Tuning an antibody against a Nas2 N-terminal domain protein

The surface this antibody covers is helical, with charged and polar side chains interspersed with a few leucines and a methionine. It belongs to a Nas2 N-terminal domain-containing protein from a Chloroflexota bacterium. The binder is an Fv, a pair of heavy and light variable domains.

Target sequence: MAAPNPTIQKLLDEAKAQLAAAKAEKARLYPPNTDPLGAPDKYPRDYTPAQITKHNRLDAEIEMLEQRVDDLQLRLYSK

Starting design: VH: EVQLVESGGGLVQPGGSLRLSCAASGFTFSDYYMSWVRQAPGKGPEWVANINRKGDKTHYVDSVKGRFTISRDNAKNSLYLQMNSLRAEDTAVYYCARNDLALSAFDYWGQGTLVTVSS VL: DIQMTQSPSSLSASVGDRVTVTCRASEFIYNYLNWYQQKPGKAPKVLIYAADNLQSGVPSRFSGSGSGTDFTLTISSLQPEDFATYYCQQQKGFPLTFGQGTKLEIK

Computed backbone of the complex, before any changes:
């Protein structure tokens, strides 16, 4: 059984922690039914442009982190 | 060996359009996010746009939103940048860069193609 | 946007010197900080990824350190081929941003 690459394992653990934190922050700030990208009639009218920008930033960060975790997992046991 | 070769740069008037291409070889192109990064004369690099593996999610620096469109054709191993409504401040060398998400870095760059926007 | 501030903007050093360049992020970026070297007329080349990981093929005299907001690139014994401009760059979030660069001149 091959040992995991220690550099990749460290990067993976960090990426998973940040992904969990970003998802938790999104859920806290933008609960289901108030997510700006969710159902249009549930979109709160009182979100400011800054709050919408922050939501879109969080979504983009989550997207990159999910792909980063997947890429790191694929490399964990490769040379 | 990983190769990225940009083309399509040239001299264009303000308000004009150019389409940049980047031909990729030596790796599985569809496995990677890709970016365009530009560098104005005497300045540092500025990230311009990013595209995910499938090409259905894109991000842009604010100064080019609505004017530039990043796209890819995975069957042709090619990345594109459509540049419309060009301005003098868009004058730069434009690099195609491979974004290795596992490393969180631009690990391979092309040699760049020069875009000059001048009256 | 996450601003990346490098210092110094330029420096001169002799072959064999230990050289340190710093980079500060305007907000917390964990370890998503890269260092690039650029020589005149060439594309940038990654030296260090994820703050402290040496890219394959890069000489071991290059090292990176830091996390959060304060990062350092060190060249332990400067060589003539190290004449270049060095950039830090963050990959925590869009827009992806570079520092303004540090130009290293060899005395």
């Amino acid at each position: 059984m091959a040992a995991p690459n220690p550099t990749i394992q460290k990067l993976l653990d960090e990426a998973k922690a940040q992904l969990a934190a970003a998802k938790a922050e999104k859920a806290r700030l933008y609960p289901p039914n108030t997510d700006p990208l969710g159902a249009p009639d549930k979109y709160p009218r009182d979100y400011t442009p800054a709050q919408i920008t922050k939501h879109n930033r969080l979504d983009a960060e989550i997207e990159m982190l999910e792909q980063r975790v997947d890429d790191l997992q694929l490399r964990l046991y490769s040379k | 060996e990983v190769q990225l070769v940009e083309s399509g740069g040239g001299l264009v008037q303000p308000g004009g359009s150019l389409r940049l291409s980047c031909a990729a070889s030596g790796f599985t192109f569809s496995d990677y996010y890709m970016s365009w990064v530009r560098q104005a004369p005497g300045k540092g690099p500025e990230w311009v746009a990013n595209i995910n593996r499938k090409g259905d999610k894109t991000h842009y620096v604010d100064s080019v939103k609505g004017r530039f469109t990043i796209s890819r054709d995975n069957a042709k191993n090619s990345l594109y940048l459509q540049m419309n409504s060009l301005r003098a401040e868009d004058t730069a060398v434009y690099y195609c860069a491979r974004n290795d998400l596992a490393l969180s870095a631009f690990d391979y760059w092309g040699q760049g193609t020069l875009v000059t926007v001048s009256s | 946007d996450i601003q990346m501030t490098q210092s110094p903007s330029s420096l001169s050093a002799s072959v064999g010197d230990r050289v340190t360049v710093t980079c500060r992020a305007s907000e917390f970026i964990y370890n998503y900080l890269n260092w690039y070297q650029q020589k005149p007329g060439k594309a940038p080349k990654v030296l260090i990824y994820a703050a402290d990981n040496l890219q394959s093929g890069v000489p071991s005299r290059f090292s990176g350190s830091g996390s959060g907001t304060d990062f350092t690139l060190t060249i332990s014994s400067l060589q003539p081929e190290d004449f270049a401009t060095y950039y830090c760059q963050q990959q925590k979030g869009f827009p992806l941003t570079f520092g303004q660069g540090t130009k290293l001149e060899i005395k």

Binder residues carry H: for the heavy chain or L: for the light chain, and target residues have no prefix. Numbering runs sequentially along each chain. Nothing here is measured experimentally: structures and binding effects alike are computed predictions.

At the outset, the heavy chain's third binding loop, CDR-H3, lies along the target from Q67 to R75, while the light chain reaches K10, E14, Q18, E61 and M64. Each candidate is made from, and compared with, the best design so far, called the parent.

The first candidate pairs L:Y30H with L:N53K, and in this binder the pair is predicted to leave binding much the same. Histidine rests against Q18 as the tyrosine does. The new lysine makes firmer contact with T7 but sits near the similarly charged K10. Elsewhere, L:Y32 gains a hydrogen bond to R68 and L:K92 loses its salt bridge to E61. Gains and losses may cancel, and neither change is kept.

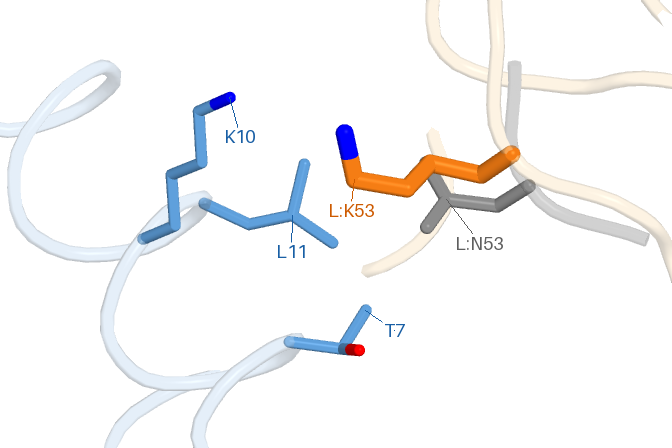
L:N53K beside T7, K10 and L11, with the old side chain gray, the new one orange and target residues blue. Only one of the repeated predictions is pictured each time, with dashes for its possible hydrogen bonds; the description keeps to bonds found in a majority of the models.

Together, the H:K57R and H:S104A substitutions enhance predicted affinity for the target. The arginine turns a simple contact with E63 into a salt bridge, while the alanine trades serine's hydrogen bond to R68 for packing. R68 gains hydrogen bonds to L:Y32 and the H:A102 backbone but loses one to the L:Q91 backbone, and L:D1 pairs with the target's R57. Either change could be responsible, and both enter the parent.

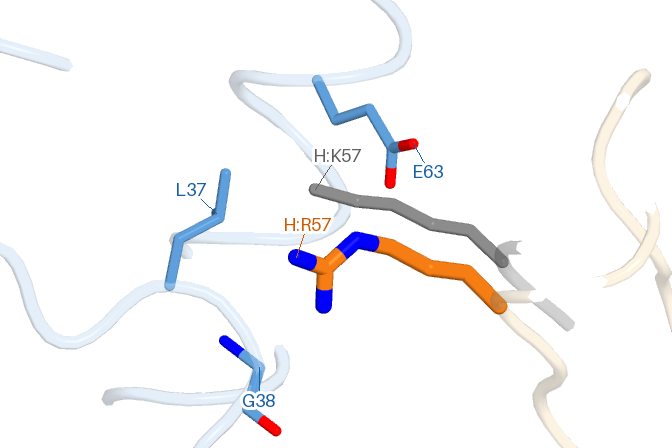
H:K57R with target residues L37, G38 and E63.

With H:Y33S, the modelled complex seems more loosely bound. This CDR-H1 tyrosine leans on Q67, whereas the much shorter serine makes no lasting contact. The lost packing is a plausible cause, though the L:D1 salt bridge to target R57 also disappears. The parent stands.

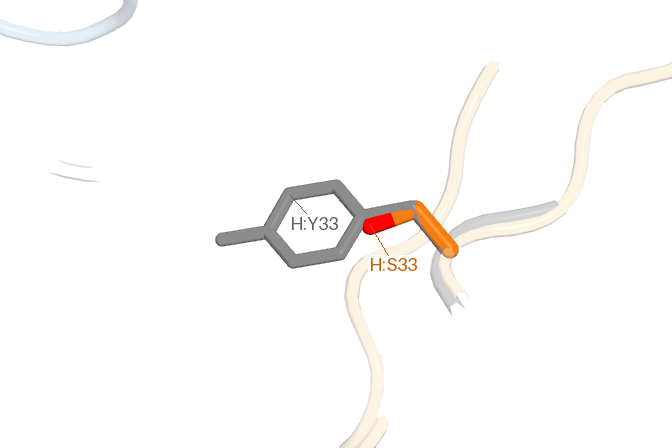
H:Y33S, with the old binder laid onto the new pose.

Taken on its own, H:L101D appears to disfavor binding in the prediction. The CDR-H3 leucine lies against Q67 and R68. Aspartate keeps the backbone hydrogen bond to R68 but gives up that packing and brings a negative charge close to D71. Both effects probably hurt, and the leucine stays.

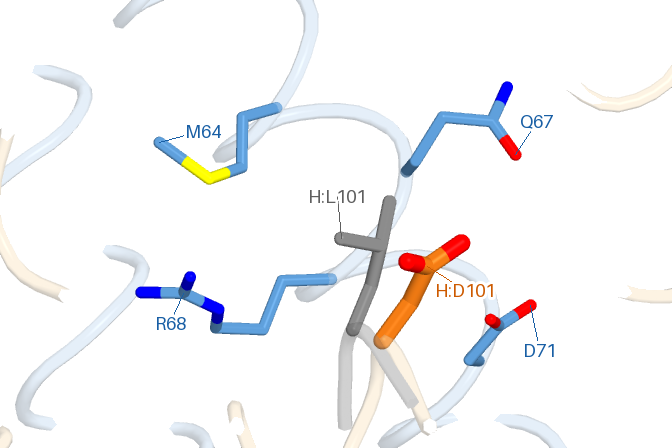
H:L101D among M64, Q67, R68 and D71.

What L:Y32L produces is tighter predicted binding. The CDR-L1 tyrosine hydrogen-bonds to Q18 and R68 and presses against both, as well as L65, whereas leucine only grazes Q18 and R68. Neighboring L:N31 gains a hydrogen bond to Q18, but H:Y33 eases off Q67 and L:K92 loses its salt bridge to E61. These contacts, mostly losses, do not explain the improvement. This candidate becomes the parent.

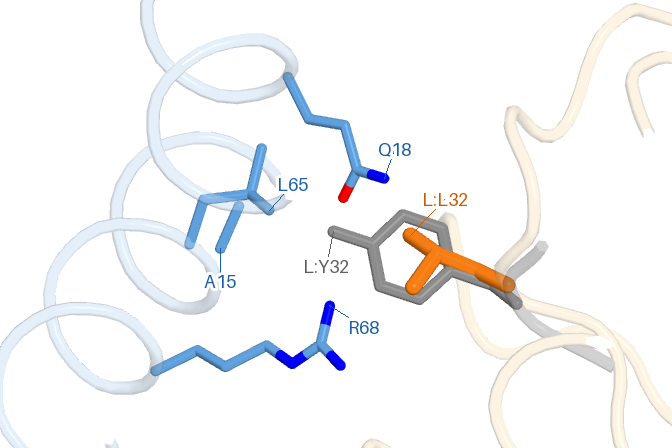
L:Y32L with A15, Q18, L65 and R68.

Once L:K92Y is introduced, the modelled interaction weakens sharply. Even without a salt bridge, the CDR-L3 lysine lies against E61, which tyrosine hardly reaches. A flexible, positive side chain likely suits this acidic spot better than a ring. Renewed H:Y33 packing on Q67 and a salt bridge from H:D62 to target R57 do not compensate, and the change is dropped.

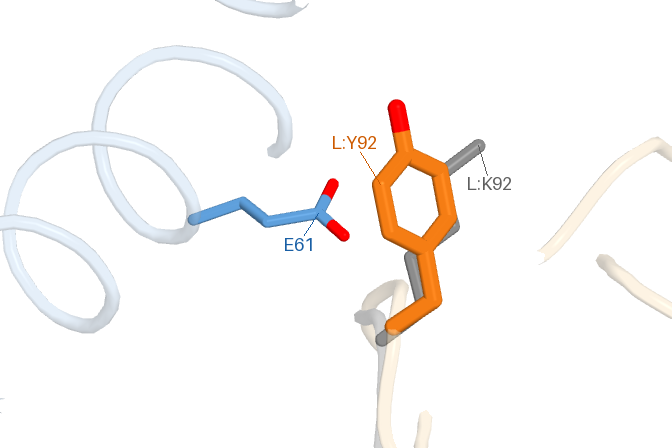
L:K92Y next to E61.

In this binder, combining H:Y33S with L:L33H does not appreciably alter predicted binding. Neither residue at L:33 holds a target contact, and tyrosine and serine at H:33 now both merely brush Q67, which may be why losing the ring is tolerated this time. H:A102 gains contact with D71, while H:R53 loses its hydrogen bond to Q67 and H:L101 its packing against R68. Neither change is kept.

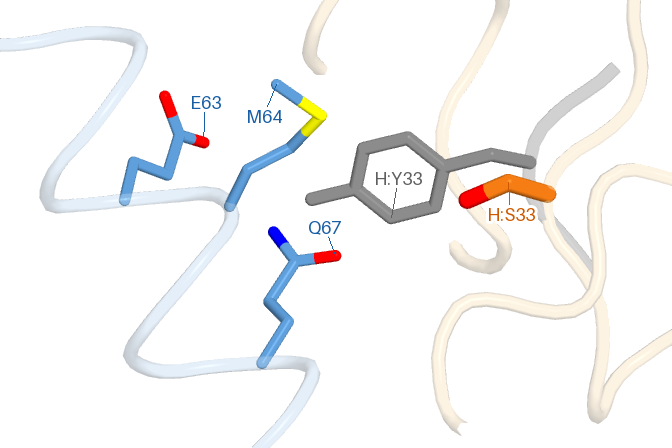
H:Y33S near E63, M64 and Q67.

The H:D100L substitution greatly reduces predicted affinity. The CDR-H3 aspartate forms a salt bridge with R75, and leucine finds no steady partner. The surroundings shift too: R75 leaves H:A102 for H:D31 and H:Y32, and H:R53 and H:L101 each loosen their hold. The charge pair seems to anchor this loop, and the parent retains it.

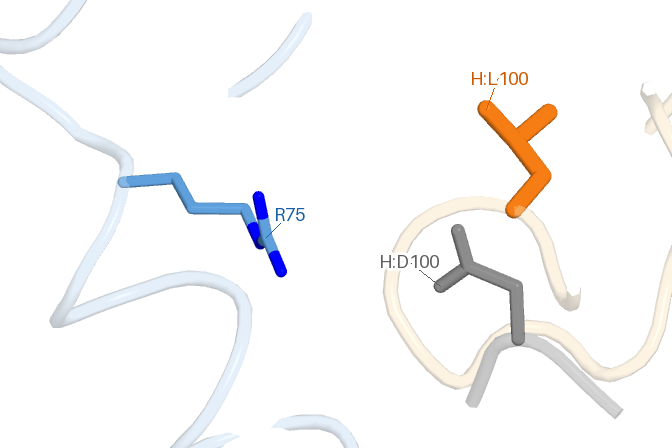
H:D100L beside R75.

With H:Y33D, the computed complex seems more tightly bound. The tyrosine only skims E63, M64 and Q67, and aspartate has no stable target contact at all. H:A102 now packs against D71, and H:R53 swaps its hydrogen bond to Q67 for packing. The benefit is presumably indirect, since no contact of the aspartate accounts for it. The change is carried forward.

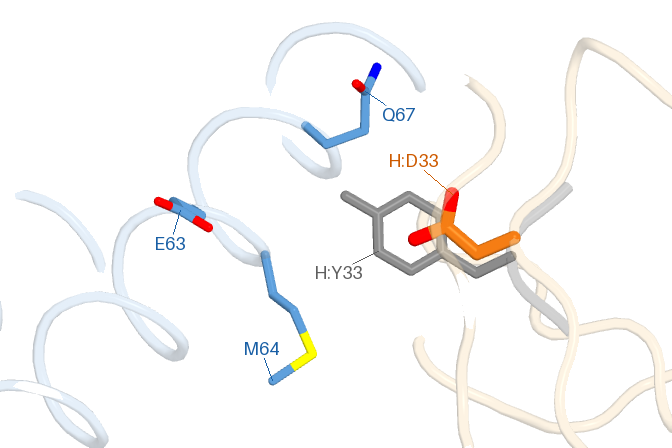
H:Y33D with E63, M64 and Q67.

Taken on its own, H:A102V appears binding-neutral in the model. Like alanine, valine sits against D71, L72 and R75 and hydrogen-bonds to R68 through its backbone. H:L101 gains contact with M64 as L:Y49 loses contact with L11. This CDR-H3 site seems to accept a little extra bulk without rewarding it, so alanine stays.

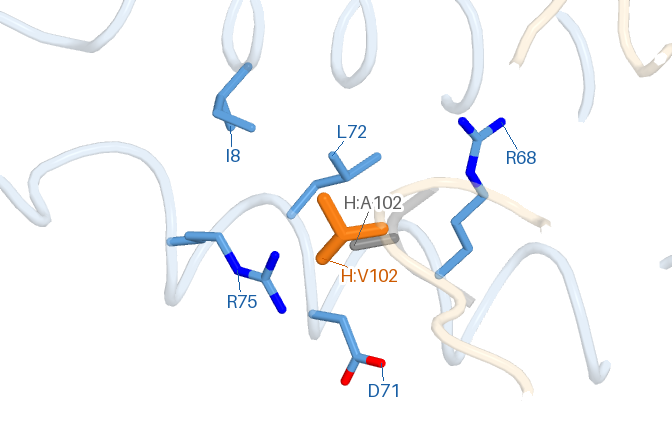
H:A102V among I8, R68, D71, L72 and R75.

What H:A102S produces is essentially unaltered predicted binding. Serine gives up packing against D71 but hydrogen-bonds to R75, as H:Y32 now does too. Such bonds compete with water, which may explain why they bring no clear gain. The parent is unchanged.

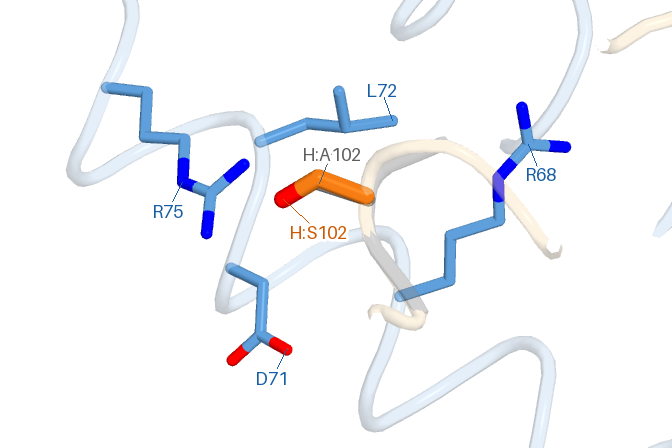
H:A102S with R68, D71, L72 and R75.

Once H:R57K restores the original CDR-H2 lysine, the predicted interaction persists much as before. Both side chains lie against E63 and form a salt bridge with it, so either positive residue seems to serve. This hints that H:S104A mattered in the earlier pair, although the parent has changed since then. Arginine stays.

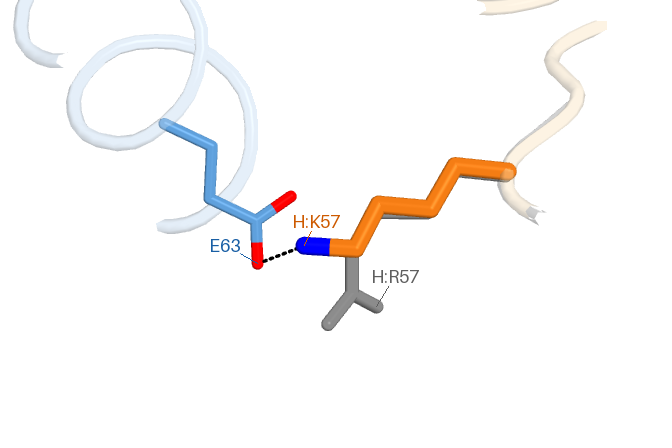
H:R57K next to E63.

In this binder, L:F94W makes little difference to computed binding. The CDR-L3 phenylalanine covers A60 and M64, while tryptophan keeps only M64. H:L101 also shifts its packing from R68 to M64. Either ring seems adequate for this nonpolar patch, and phenylalanine is retained.

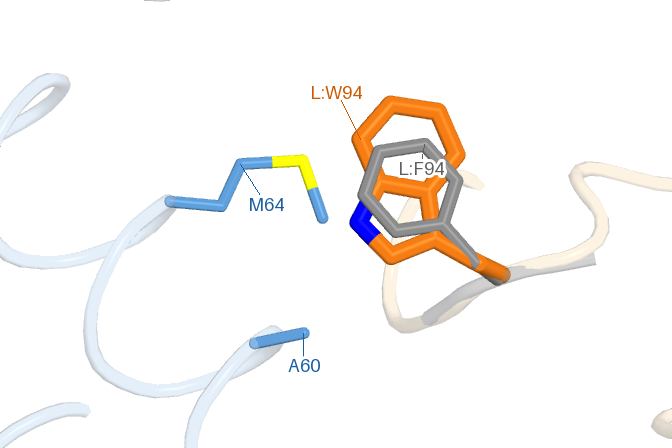
L:F94W beside A60 and M64.

Together, the H:A102R and L:Y30L substitutions reduce predicted affinity by a wide margin. Leucine preserves the tyrosine's contact with Q18. Arginine, however, loses alanine's packing against D71 and puts a positive charge beside R75, and the H:D100 salt bridge to R75 breaks. H:R53 also leaves Q67, though L:K92 regains its bridge to E61. Repulsion at R75 is a plausible cause, but the two changes are not tested separately. Both are discarded.

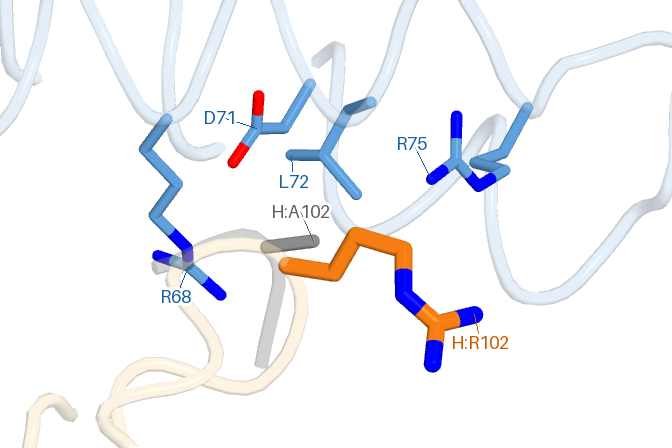
H:A102R among R68, D71, L72 and R75.

With H:D100Y, the modelled complex seems more loosely bound. The ring lies against R75 but cannot replace aspartate's charge. H:A102 loses its packing against D71 and R75, and H:R53 slips off Q67. Simply touching R75 appears to be a poor substitute for pairing with it, so aspartate stays.

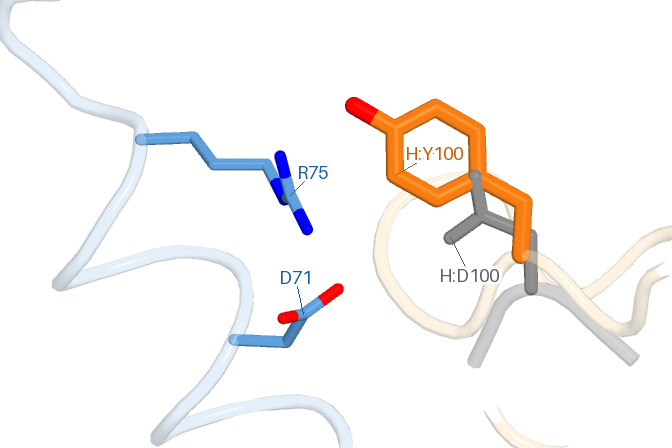
H:D100Y with D71 and R75.

Taken together, H:D100F and L:Y30F appear to disfavor binding in the prediction. The phenylalanine at L:30 keeps Q18 and adds A21, but the one at H:100 holds no target contact. H:R53 ends up near the like-charged R75, L:E27 near E61, and CDR-H3 loses some packing. The missing salt bridge to R75 is the likelier cause, given the other changes at H:100. Neither change is kept.

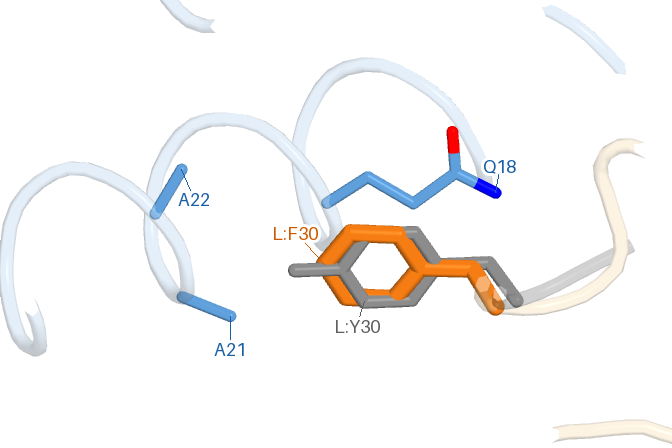
L:Y30F beside Q18, A21 and A22.

What H:Y32W produces is about the same predicted binding. Tyrosine and tryptophan alike make only glancing contact with R75, suggesting that this CDR-H1 position is too peripheral for a larger ring to help. The parent stands.

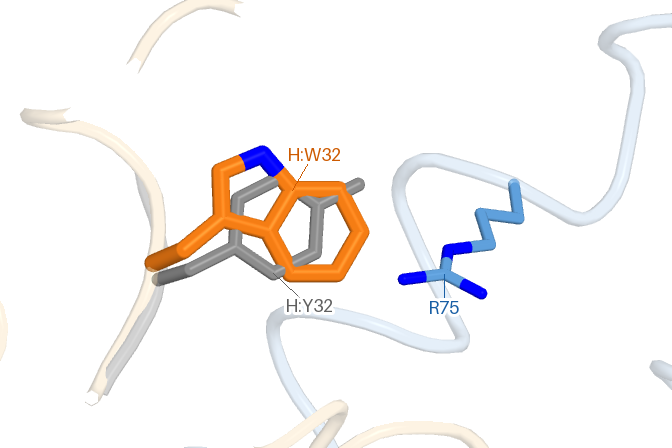
H:Y32W near R75.

The best design overall carries H:Y33D, H:K57R, H:S104A and L:Y32L. It is predicted to bind far better than the starting design, and its interface is modelled with confidence.

Final design: VH: EVQLVESGGGLVQPGGSLRLSCAASGFTFSDYDMSWVRQAPGKGPEWVANINRKGDRTHYVDSVKGRFTISRDNAKNSLYLQMNSLRAEDTAVYYCARNDLALAAFDYWGQGTLVTVSS VL: DIQMTQSPSSLSASVGDRVTVTCRASEFIYNLLNWYQQKPGKAPKVLIYAADNLQSGVPSRFSGSGSGTDFTLTISSLQPEDFATYYCQQQKGFPLTFGQGTKLEIK

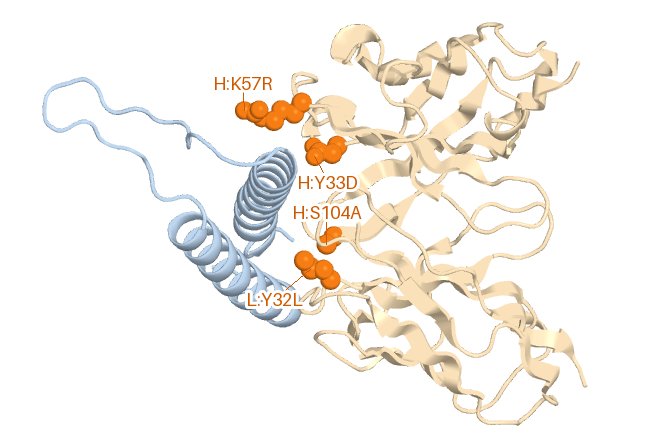
The whole final complex, with the target pale blue, the binder pale orange and side chains that differ from the start as orange spheres.

The predictions favor a binder that complements this target's charges. The clearest preferences are aspartate at H:100, facing R75, and lysine at L:92, against E61. Either arginine or lysine serves at H:57 opposite E63. Salt bridges from H:R53 to D71, L:D52 to K10 and L:D1 to target R57 extend the pattern, although no candidate varies those positions.

Among the charges, the predictions favor nonpolar packing: leucine at H:101 over Q67 and R68, a small uncharged residue at H:102 against L72 and R75, and an aromatic ring at L:94 on M64. H:A104 adds contact with R68, while L:Y30, L:N31 and L:Y49 hold the stretch from L11 to Q18. Bigger is not always favored, since leucine at L:32 and then aspartate at H:33 each outperform tyrosine while touching the target less. The changes to avoid, by these predictions, are those that strip the charge from H:100 or L:92, put an acid at H:101 beside D71, or, probably, put a positive side chain at H:102 beside R75.